Designing a nanobody against sporulation protein YqfC

The target is YqfC from unclassified Eubacteriales, possibly a single domain of it: MESFKKKIYGVVDIPKETFLNIPLATIVGNEEIVIENYKAVIDYKPESIRINTKIGQVNISGKNMNIKYIRKDEIFITGVIKNIQYGS

The starting binder is a 123-residue nanobody: QVQLVESGGGLAKPGGSLRLSCVATGTIGDLYTMGWYRQAPGKDRELVAEIRSDGRTDYADSVKGRFTISRDDAKNAVYLQMSDLKSEDTAVYYCNIHILPPGPGDRKPAEYWGQGTRVTVSS

In silico complex, binder last:
Amino acid sequence: MESFKKKIYGVVDIPKETFLNIPLATIVGNEEIVIENYKAVIDYKPESIRINTKIGQVNISGKNMNIKYIRKDEIFITGVIKNIQYGS
Amino acid sequence: QVQLVESGGGLAKPGGSLRLSCVATGTIGDLYTMGWYRQAPGKDRELVAEIRSDGRTDYADSVKGRFTISRDDAKNAVYLQMSDLKSEDTAVYYCNIHILPPGPGDRKPAEYWGQGTRVTVSS
């Protein structure tokens, strides 16, 4: 999957430094989410995946969630996604 | 710490075949992506093929239908079967792995590279 950073830089003229260190989420329906620029996985349960980023934690809530793969700074999560909360 | 040991590079004729092997030493866990990148003289390093811990594969358009990536979980190894080789495939091929190691505390992603193995395709 091509990263969101490449899509943004290839379509619009936005300063790259603005997006390079910010966590980016790509959501397909309610079943797939890719998080880019994450630092660590803090908690990993079928109903709750918590990820540390530069701007704080990203809490993903749902059912039967699973990390399908990781790559460089990407984490690919599948399942039934109910809530995505940025914070603290 | 993970180390990657590559083998199988060498000289081939156009239309020929080679098989690259990469064995990961150390603990890689259940969440990883492993595969090959290549770099030809004067060009950027590019993804050739990768296989995820869930078995899904991805290939560069230029090698689809000619190269096949596979793995042996018992040996922590991946293989790149290269068929119908072309002069454009001439490059140094690097094994790569990304892992999310298990452990107490935060799980931080890590990346490791092999030393590279040369593939030369010439008549």
């Amino acid at each position: 999957m091509e990263s969101f950073k490449k899509k943004i830089y290839g379509v619009v003229d936005i300063p790259k430094e603005t997006f390079l260190n910010i966590p980016l989420a790509t959501i397909v329906g309610n079943e797939e989410i890719v998080i880019e620029n994450y630092k660590a996985v803090i908690d990993y349960k079928p109903e709750s995946i918590r990820i540390n980023t530069k701007i704080g934690q990203v809490n993903i809530s749902g059912k039967n969630m699973n990390i399908k793969y990781i790559r460089k700074d990407e984490i690919f999560i599948t399942g039934v996604i109910k809530n995505i909360q940025y914070g603290s | 710490q993970v180390q990657l040991v590559e083998s199988g590079g060498g000289l081939a004729k156009p239309g020929g075949s080679l098989r690259l092997s990469c064995v990961a030493t150390g603990t890689i866990g259940d969440l990883y992506t492993m595969g090959w990148y290549r770099q030809a003289p004067g060009k950027d390093r590019e993804l050739v093929a990768e296989i995820r811990s869930d078995g899904r594969t991805d290939y560069a358009d230029s090698v689809k239908g000619r190269f096949t990536i596979s793995r042996d979980d018992a040996k922590n190894a991946v293989y790149l079967q290269m068929s119908d080789l072309k002069s454009e495939d001439t490059a140094v091929y690097y094994c790569n792995i990304h892992i999310l190691p298990p452990g107490p505390g935060d799980r931080k992603p890590a990346e490791y590279w092999g030393q590279g193995t040369r593939v030369t395709v010439s008549s």

The site comprises target strand residues K39, A40, V41, Y44 and I67 through R71, with M1, Y38 and K72 in loops. Numbering runs sequentially along each chain, without an antibody scheme. All structures and binding effects here come from computation, not measurement.

Each design modifies the best design so far, initially the starting nanobody. Replacements are always in the binder.

Problem. CDR2 residue R52 packs against target Y69, while in CDR3, L100 rests on target V41 and I70, and D106 on target A40. What does R52→D/L100→M/D106→W do?

Solution. The combination is computed to be strongly unfavorable and is dropped. No reliable complex emerges, so there are no new contacts to examine, and no single replacement can be blamed.

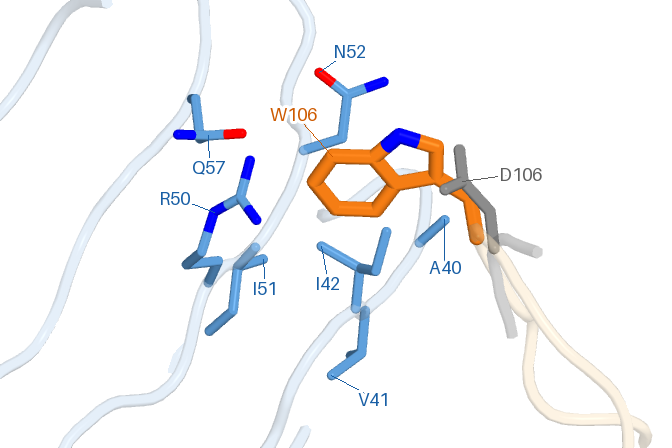
D106→W with target A40, V41, I42 and N52, showing the old side chain in gray, the new one in orange and target residues in blue. In every panel, a dashed line is a polar contact in that particular model; the text goes by what most predictions agree on, which may be fewer bonds.

Problem. I99 in CDR3 only grazes target I70. How does I99→G fare?

Solution. A much weaker binder is expected, with no dependable binding pose, so I99 stays. Its slight contact hardly explains this. Glycine removes the side chain and frees the backbone, so isoleucine probably helps hold the loop in shape.

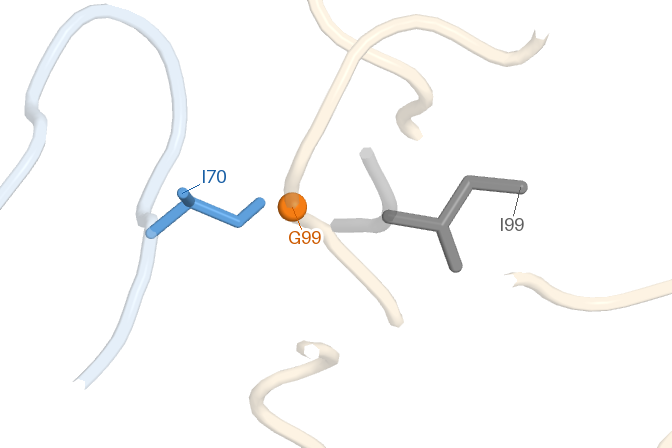
I99→G beside target I70, with the variant laid onto the earlier design's pose.

Problem. Binder R52 lies against the ring of target Y69. What follows from R52→Y?

Solution. Predicted binding is essentially unchanged, and arginine is retained. Tyrosine also packs on Y69, while binder H98 gains contact with target I70 and binder D106 with target I42. A flat aromatic ring can apparently stand in for arginine's flat guanidinium group.

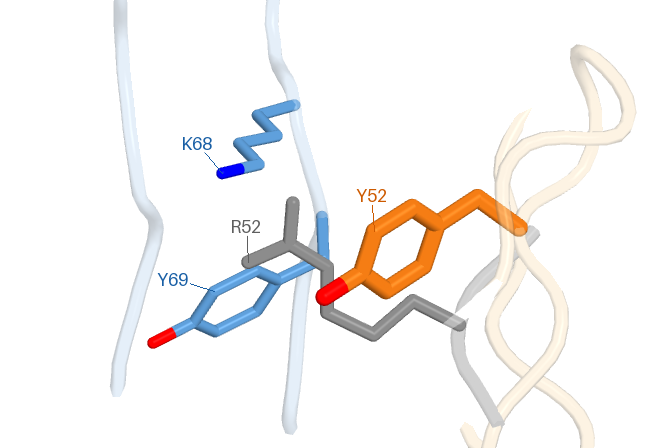
R52→Y with target K68 and Y69.

Problem. D106 in CDR3 sits against target A40. What is the effect of D106→P?

Solution. This replacement is computed to be favorable and is carried forward. Proline only brushes target A40, V41 and I42. Elsewhere, binder L31 gains packing on target Y44, and binder H98 loses its packing on target K72. Proline restricts the backbone, so it may steady the neighboring R107, which makes a backbone hydrogen bond with target V41.

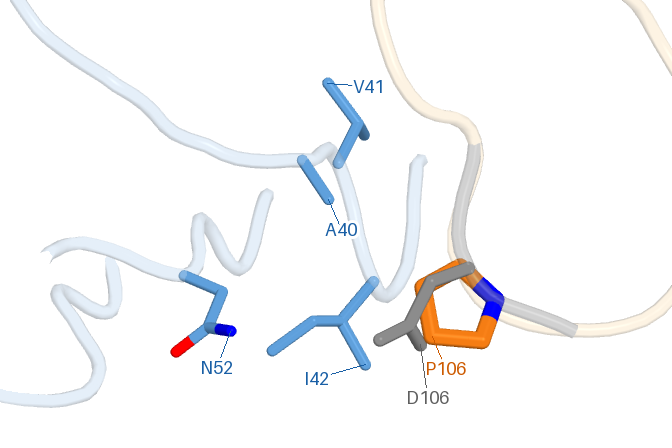
D106→P with target A40, V41, I42 and N52.

Problem. L100 in CDR3 contacts target V41 and I70. What happens with L100→K?

Solution. The design is expected to be a far weaker binder and is set aside. It has no trustworthy pose. The likely cause is that lysine brings a charge to two hydrocarbon side chains that cannot compensate for the water it must shed.

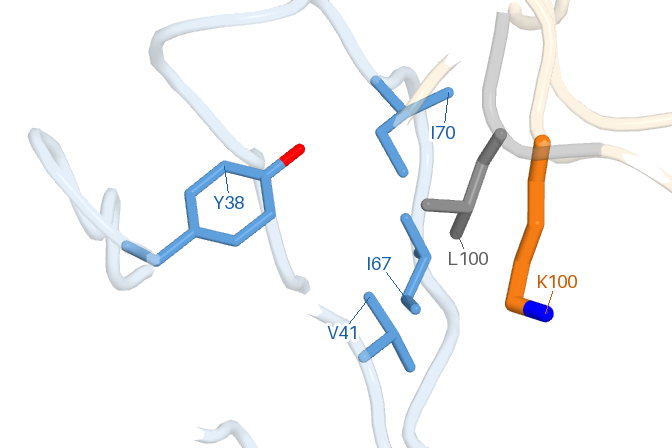
L100→K with target Y38, V41, I67 and I70.

Problem. S53 in CDR2 has no consistent contact with the target. What comes of S53→H?

Solution. A stronger binder is expected, and this becomes the best design so far. Histidine hydrogen-bonds to the backbone of target I67 and packs on I67 and K68, while binder T33 gains packing on target Y69. The longer side chain seems to span a gap that serine cannot, offering the strand both a polar partner and a flat surface.

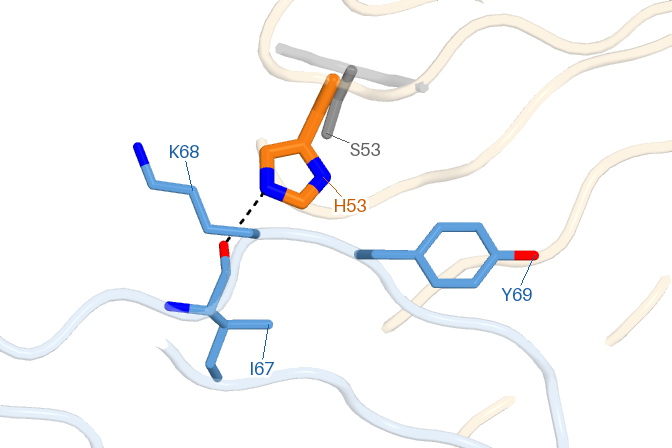
S53→H with target I67, K68 and Y69.

Problem. R56 in CDR2 makes no lasting target contact. In CDR3, H98 packs on target R71 and hydrogen-bonds to the K72 backbone, and K108 skims target K39 and A40. How does R56→E/H98→L/K108→Y compare?

Solution. Together the replacements are computed to be favorable, and all three are kept. E56 forms a salt bridge with target K68, L98 packs on target I70, R71 and K72, and Y108 packs on target K39 and A40. Binder D54 and E111 gain salt bridges to target K68 and K72, respectively.

In exchange, binder R52 comes close to the like charge of target R71. Position 98 loses its hydrogen bond, binder T33 and E50 lose contacts with target Y69, and binder H53 stops packing on K68. Removing two positive charges and adding a negative one plausibly suits this lysine-rich site, although the individual contributions cannot be separated.

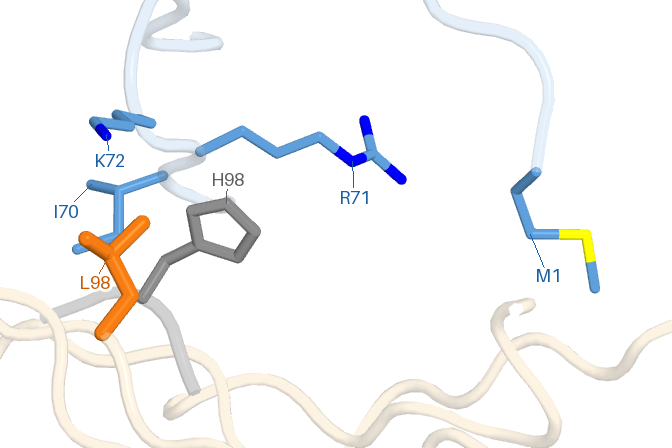
H98→L with target M1, I70, R71 and K72.

Problem. Binder I99 still makes only glancing contact with target I70. What does I99→L do?

Solution. The replacement is computed to be about neutral and is not adopted. Leucine touches I70 just as lightly, and binder H53 loses its packing on target I67. Considered alongside glycine, this suggests that the loop needs hydrophobic bulk here but tolerates different branching.

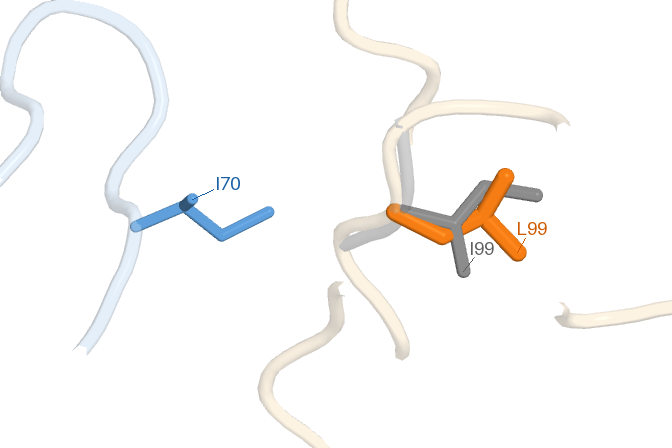
I99→L beside target I70.

Problem. D58 in CDR2 packs against target M1. How does the design respond to D58→L?

Solution. Expected binding stays about the same, so D58 remains. Leucine just reaches target R71, and neither it nor binder framework residue L47 now packs on M1. These contacts with the end of the target chain probably contribute little.

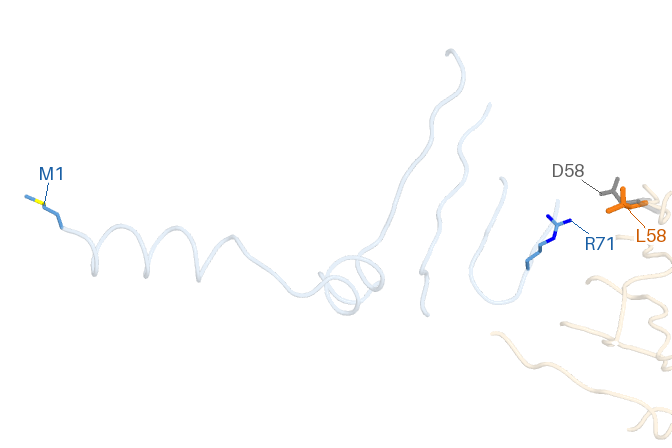
D58→L with target M1 and R71.

Problem. E111 in CDR3 forms a salt bridge with target K72. What is the result of E111→Y?

Solution. This design is expected to be a weaker binder and is not kept. Tyrosine finds no steady partner on the target. Giving up a charge pair with nothing in return is the likely reason.

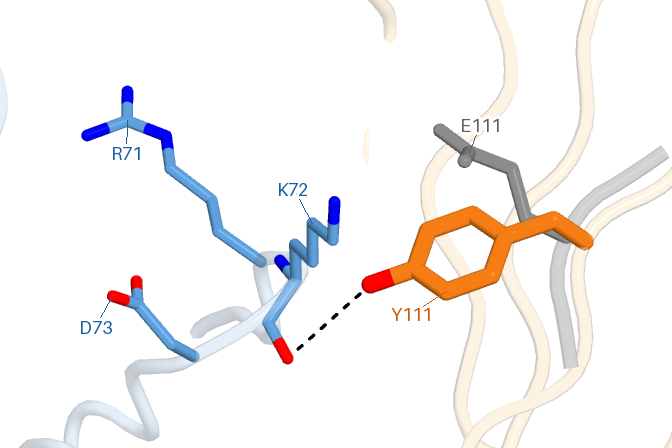
E111→Y with target R71, K72 and D73.

Problem. Binder L100 rests on target V41 and I70. What about L100→F?

Solution. Phenylalanine is computed to be highly unfavorable, so leucine stays. The ring keeps both contacts and adds target Y38 and I75. However, binder L47 and H53 lose packing on target M1 and I67, and the bridge from binder E111 to target K72 disappears. The larger ring may shift the whole binder as it fits in. Touching more residues locally need not improve an interface.

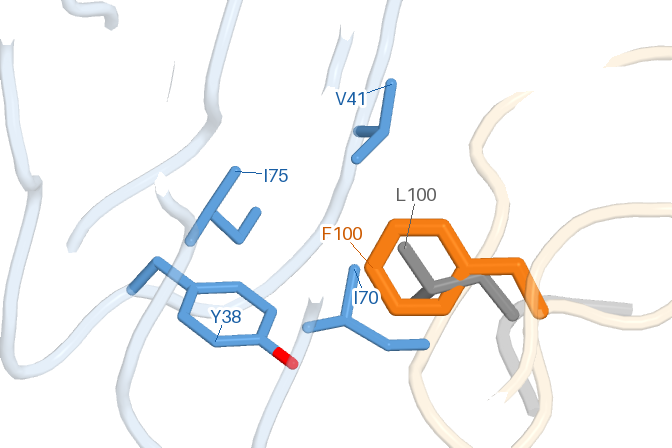
L100→F with target Y38, V41, I70 and I75.

Problem. Binder P106 lightly touches target A40 and V41. Where does P106→T lead?

Solution. It leads to an expected weaker binder, and proline is retained. Threonine brushes the same residues plus target I42, but binder Y108 loses packing on target K39 and binder E111 loses its salt bridge. Those losses farther along CDR3 fit the idea that proline helps position the loop.

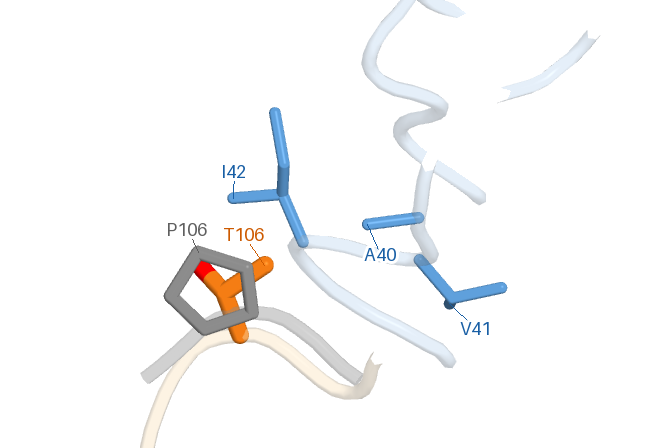
P106→T with target A40, V41 and I42.

Problem. D30 in CDR1 grazes target Y44, binder R52 packs on target Y69 near the positive R71, and binder P106 skims target A40 and V41. What does D30→E/R52→F/P106→Y do?

Solution. The computed effect is roughly neutral, and the best design so far stands. E30 still grazes Y44, F52 keeps the Y69 packing without the like-charge encounter, and Y106 packs on target A40, I42 and N52. These apparent gains may offset the loss of proline's rigidity, but the combined design cannot establish that.

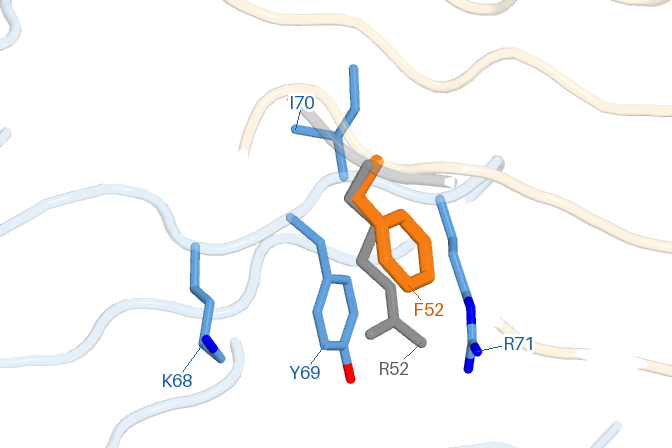
R52→F with target K68, Y69, I70 and R71.

Problem. T33 in CDR1 hydrogen-bonds to the backbone of target I70. Binder L98 packs on target I70, R71 and K72, and binder R107 pairs backbone to backbone with target V41. How does T33→V/L98→R/R107→Y fare?

Solution. This set is computed to be very unfavorable and is discarded. No convincing complex is predicted. Valine lacks threonine's hydroxyl, and arginine at 98 would put a positive charge beside R71 and K72. Either could hurt, as could the change at 107, and none is isolated here.

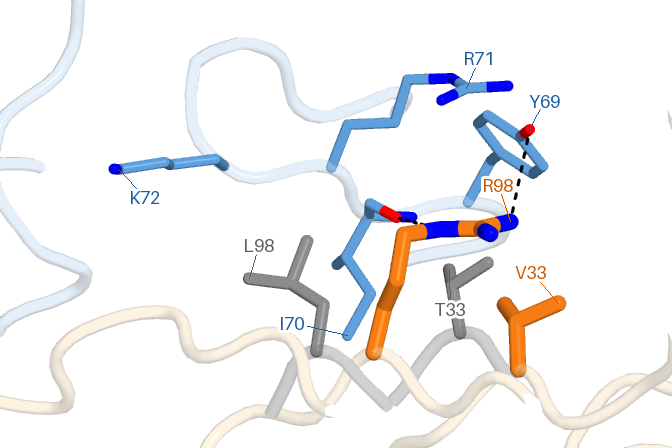
L98→R/T33→V with target Y69, I70, R71 and K72.

Problem. Binder L98 lies across target I70, R71 and K72. What is the effect of L98→M?

Solution. Methionine is computed to be unfavorable and is not carried forward. It packs on the same three residues, but the salt bridge between binder E111 and target K72 is lost. The longer, more flexible chain may support K72 less well than compact leucine does.

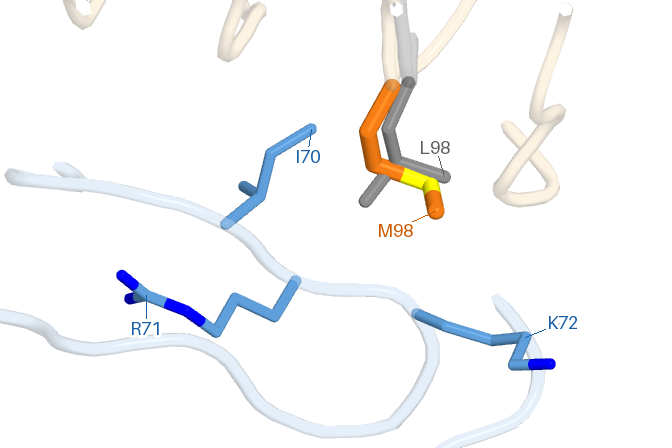
L98→M with target I70, R71 and K72.

Problem. Y108 in CDR3 packs against target K39 and A40. What happens with Y108→P?

Solution. A weaker binder is expected, so tyrosine stays. Proline keeps the A40 contact but no longer packs on K39. Tyrosine's broad ring probably covers the hydrocarbon stem of that lysine in a way proline cannot, and proline may also constrain the backbone unhelpfully here.

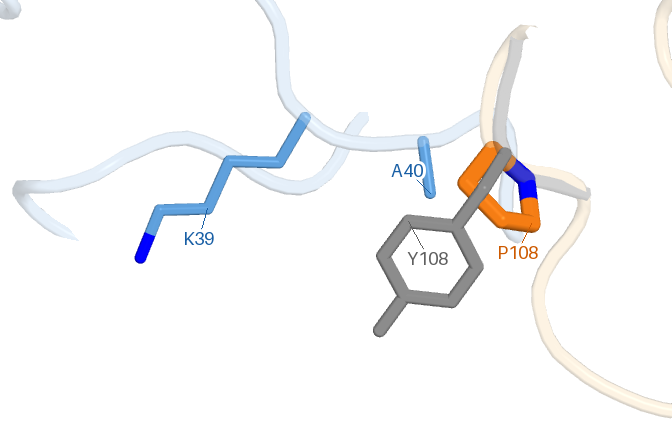
Y108→P with target K39 and A40.

Problem. Binder L98 contacts target I70, R71 and K72. How does L98→Y compare?

Solution. The replacement is computed to be unfavorable, and leucine is retained. Tyrosine packs on R71 and K72 but not I70. Binder Y108 loses its packing on target K39, and binder E111 loses its salt bridge. Target K7 now pairs with binder D58 but also approaches the positive binder R52. Like the original histidine, the ring seems to sit against I70 less readily than leucine does.

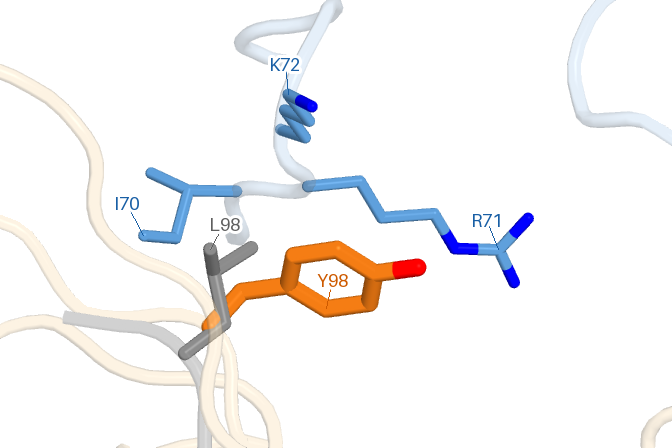
L98→Y with target I70, R71 and K72.

The best design overall carries S53→H/R56→E/H98→L/D106→P/K108→Y. It has a confidently predicted interface and is expected to be a much stronger binder than the starting nanobody.

Its sequence is: QVQLVESGGGLAKPGGSLRLSCVATGTIGDLYTMGWYRQAPGKDRELVAEIRHDGETDYADSVKGRFTISRDDAKNAVYLQMSDLKSEDTAVYYCNILILPPGPGPRYPAEYWGQGTRVTVSS

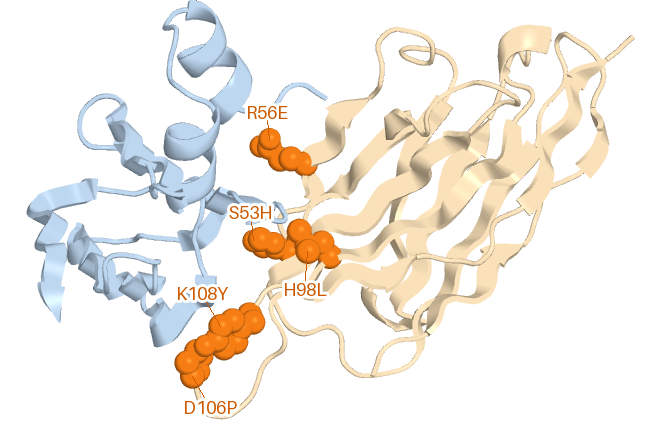
The final complex, with the target in pale blue, the binder in pale orange and side chains that differ from the start as orange spheres.

For this target, the predictions favor moderately sized hydrophobic side chains around target V41 and I70. Leucine is preferred at binder position 100, where lysine and phenylalanine are both very costly, and at 98, where it outperforms methionine and tyrosine. Position 99 accepts isoleucine or leucine, but glycine is best avoided. Farther along CDR3, proline is favored at 106 and tyrosine at 108, where it covers target K39 and A40.

Around this center, the favored design hydrogen-bonds to the target's backbone, with binder T33, H53 and R107 meeting target I70, I67 and V41. Acidic side chains face the target's positive charges: binder E50 meets R71, D54 and E56 meet K68, and E111 meets K72. Of these pairs, the one made by E111 has the most direct support. Positions 52 and 58 allow more freedom, with arginine or an aromatic ring serving against target Y69. The predictions argue against adding charge to the hydrophobic center, loosening CDR3, or gaining local bulk at the expense of contacts elsewhere.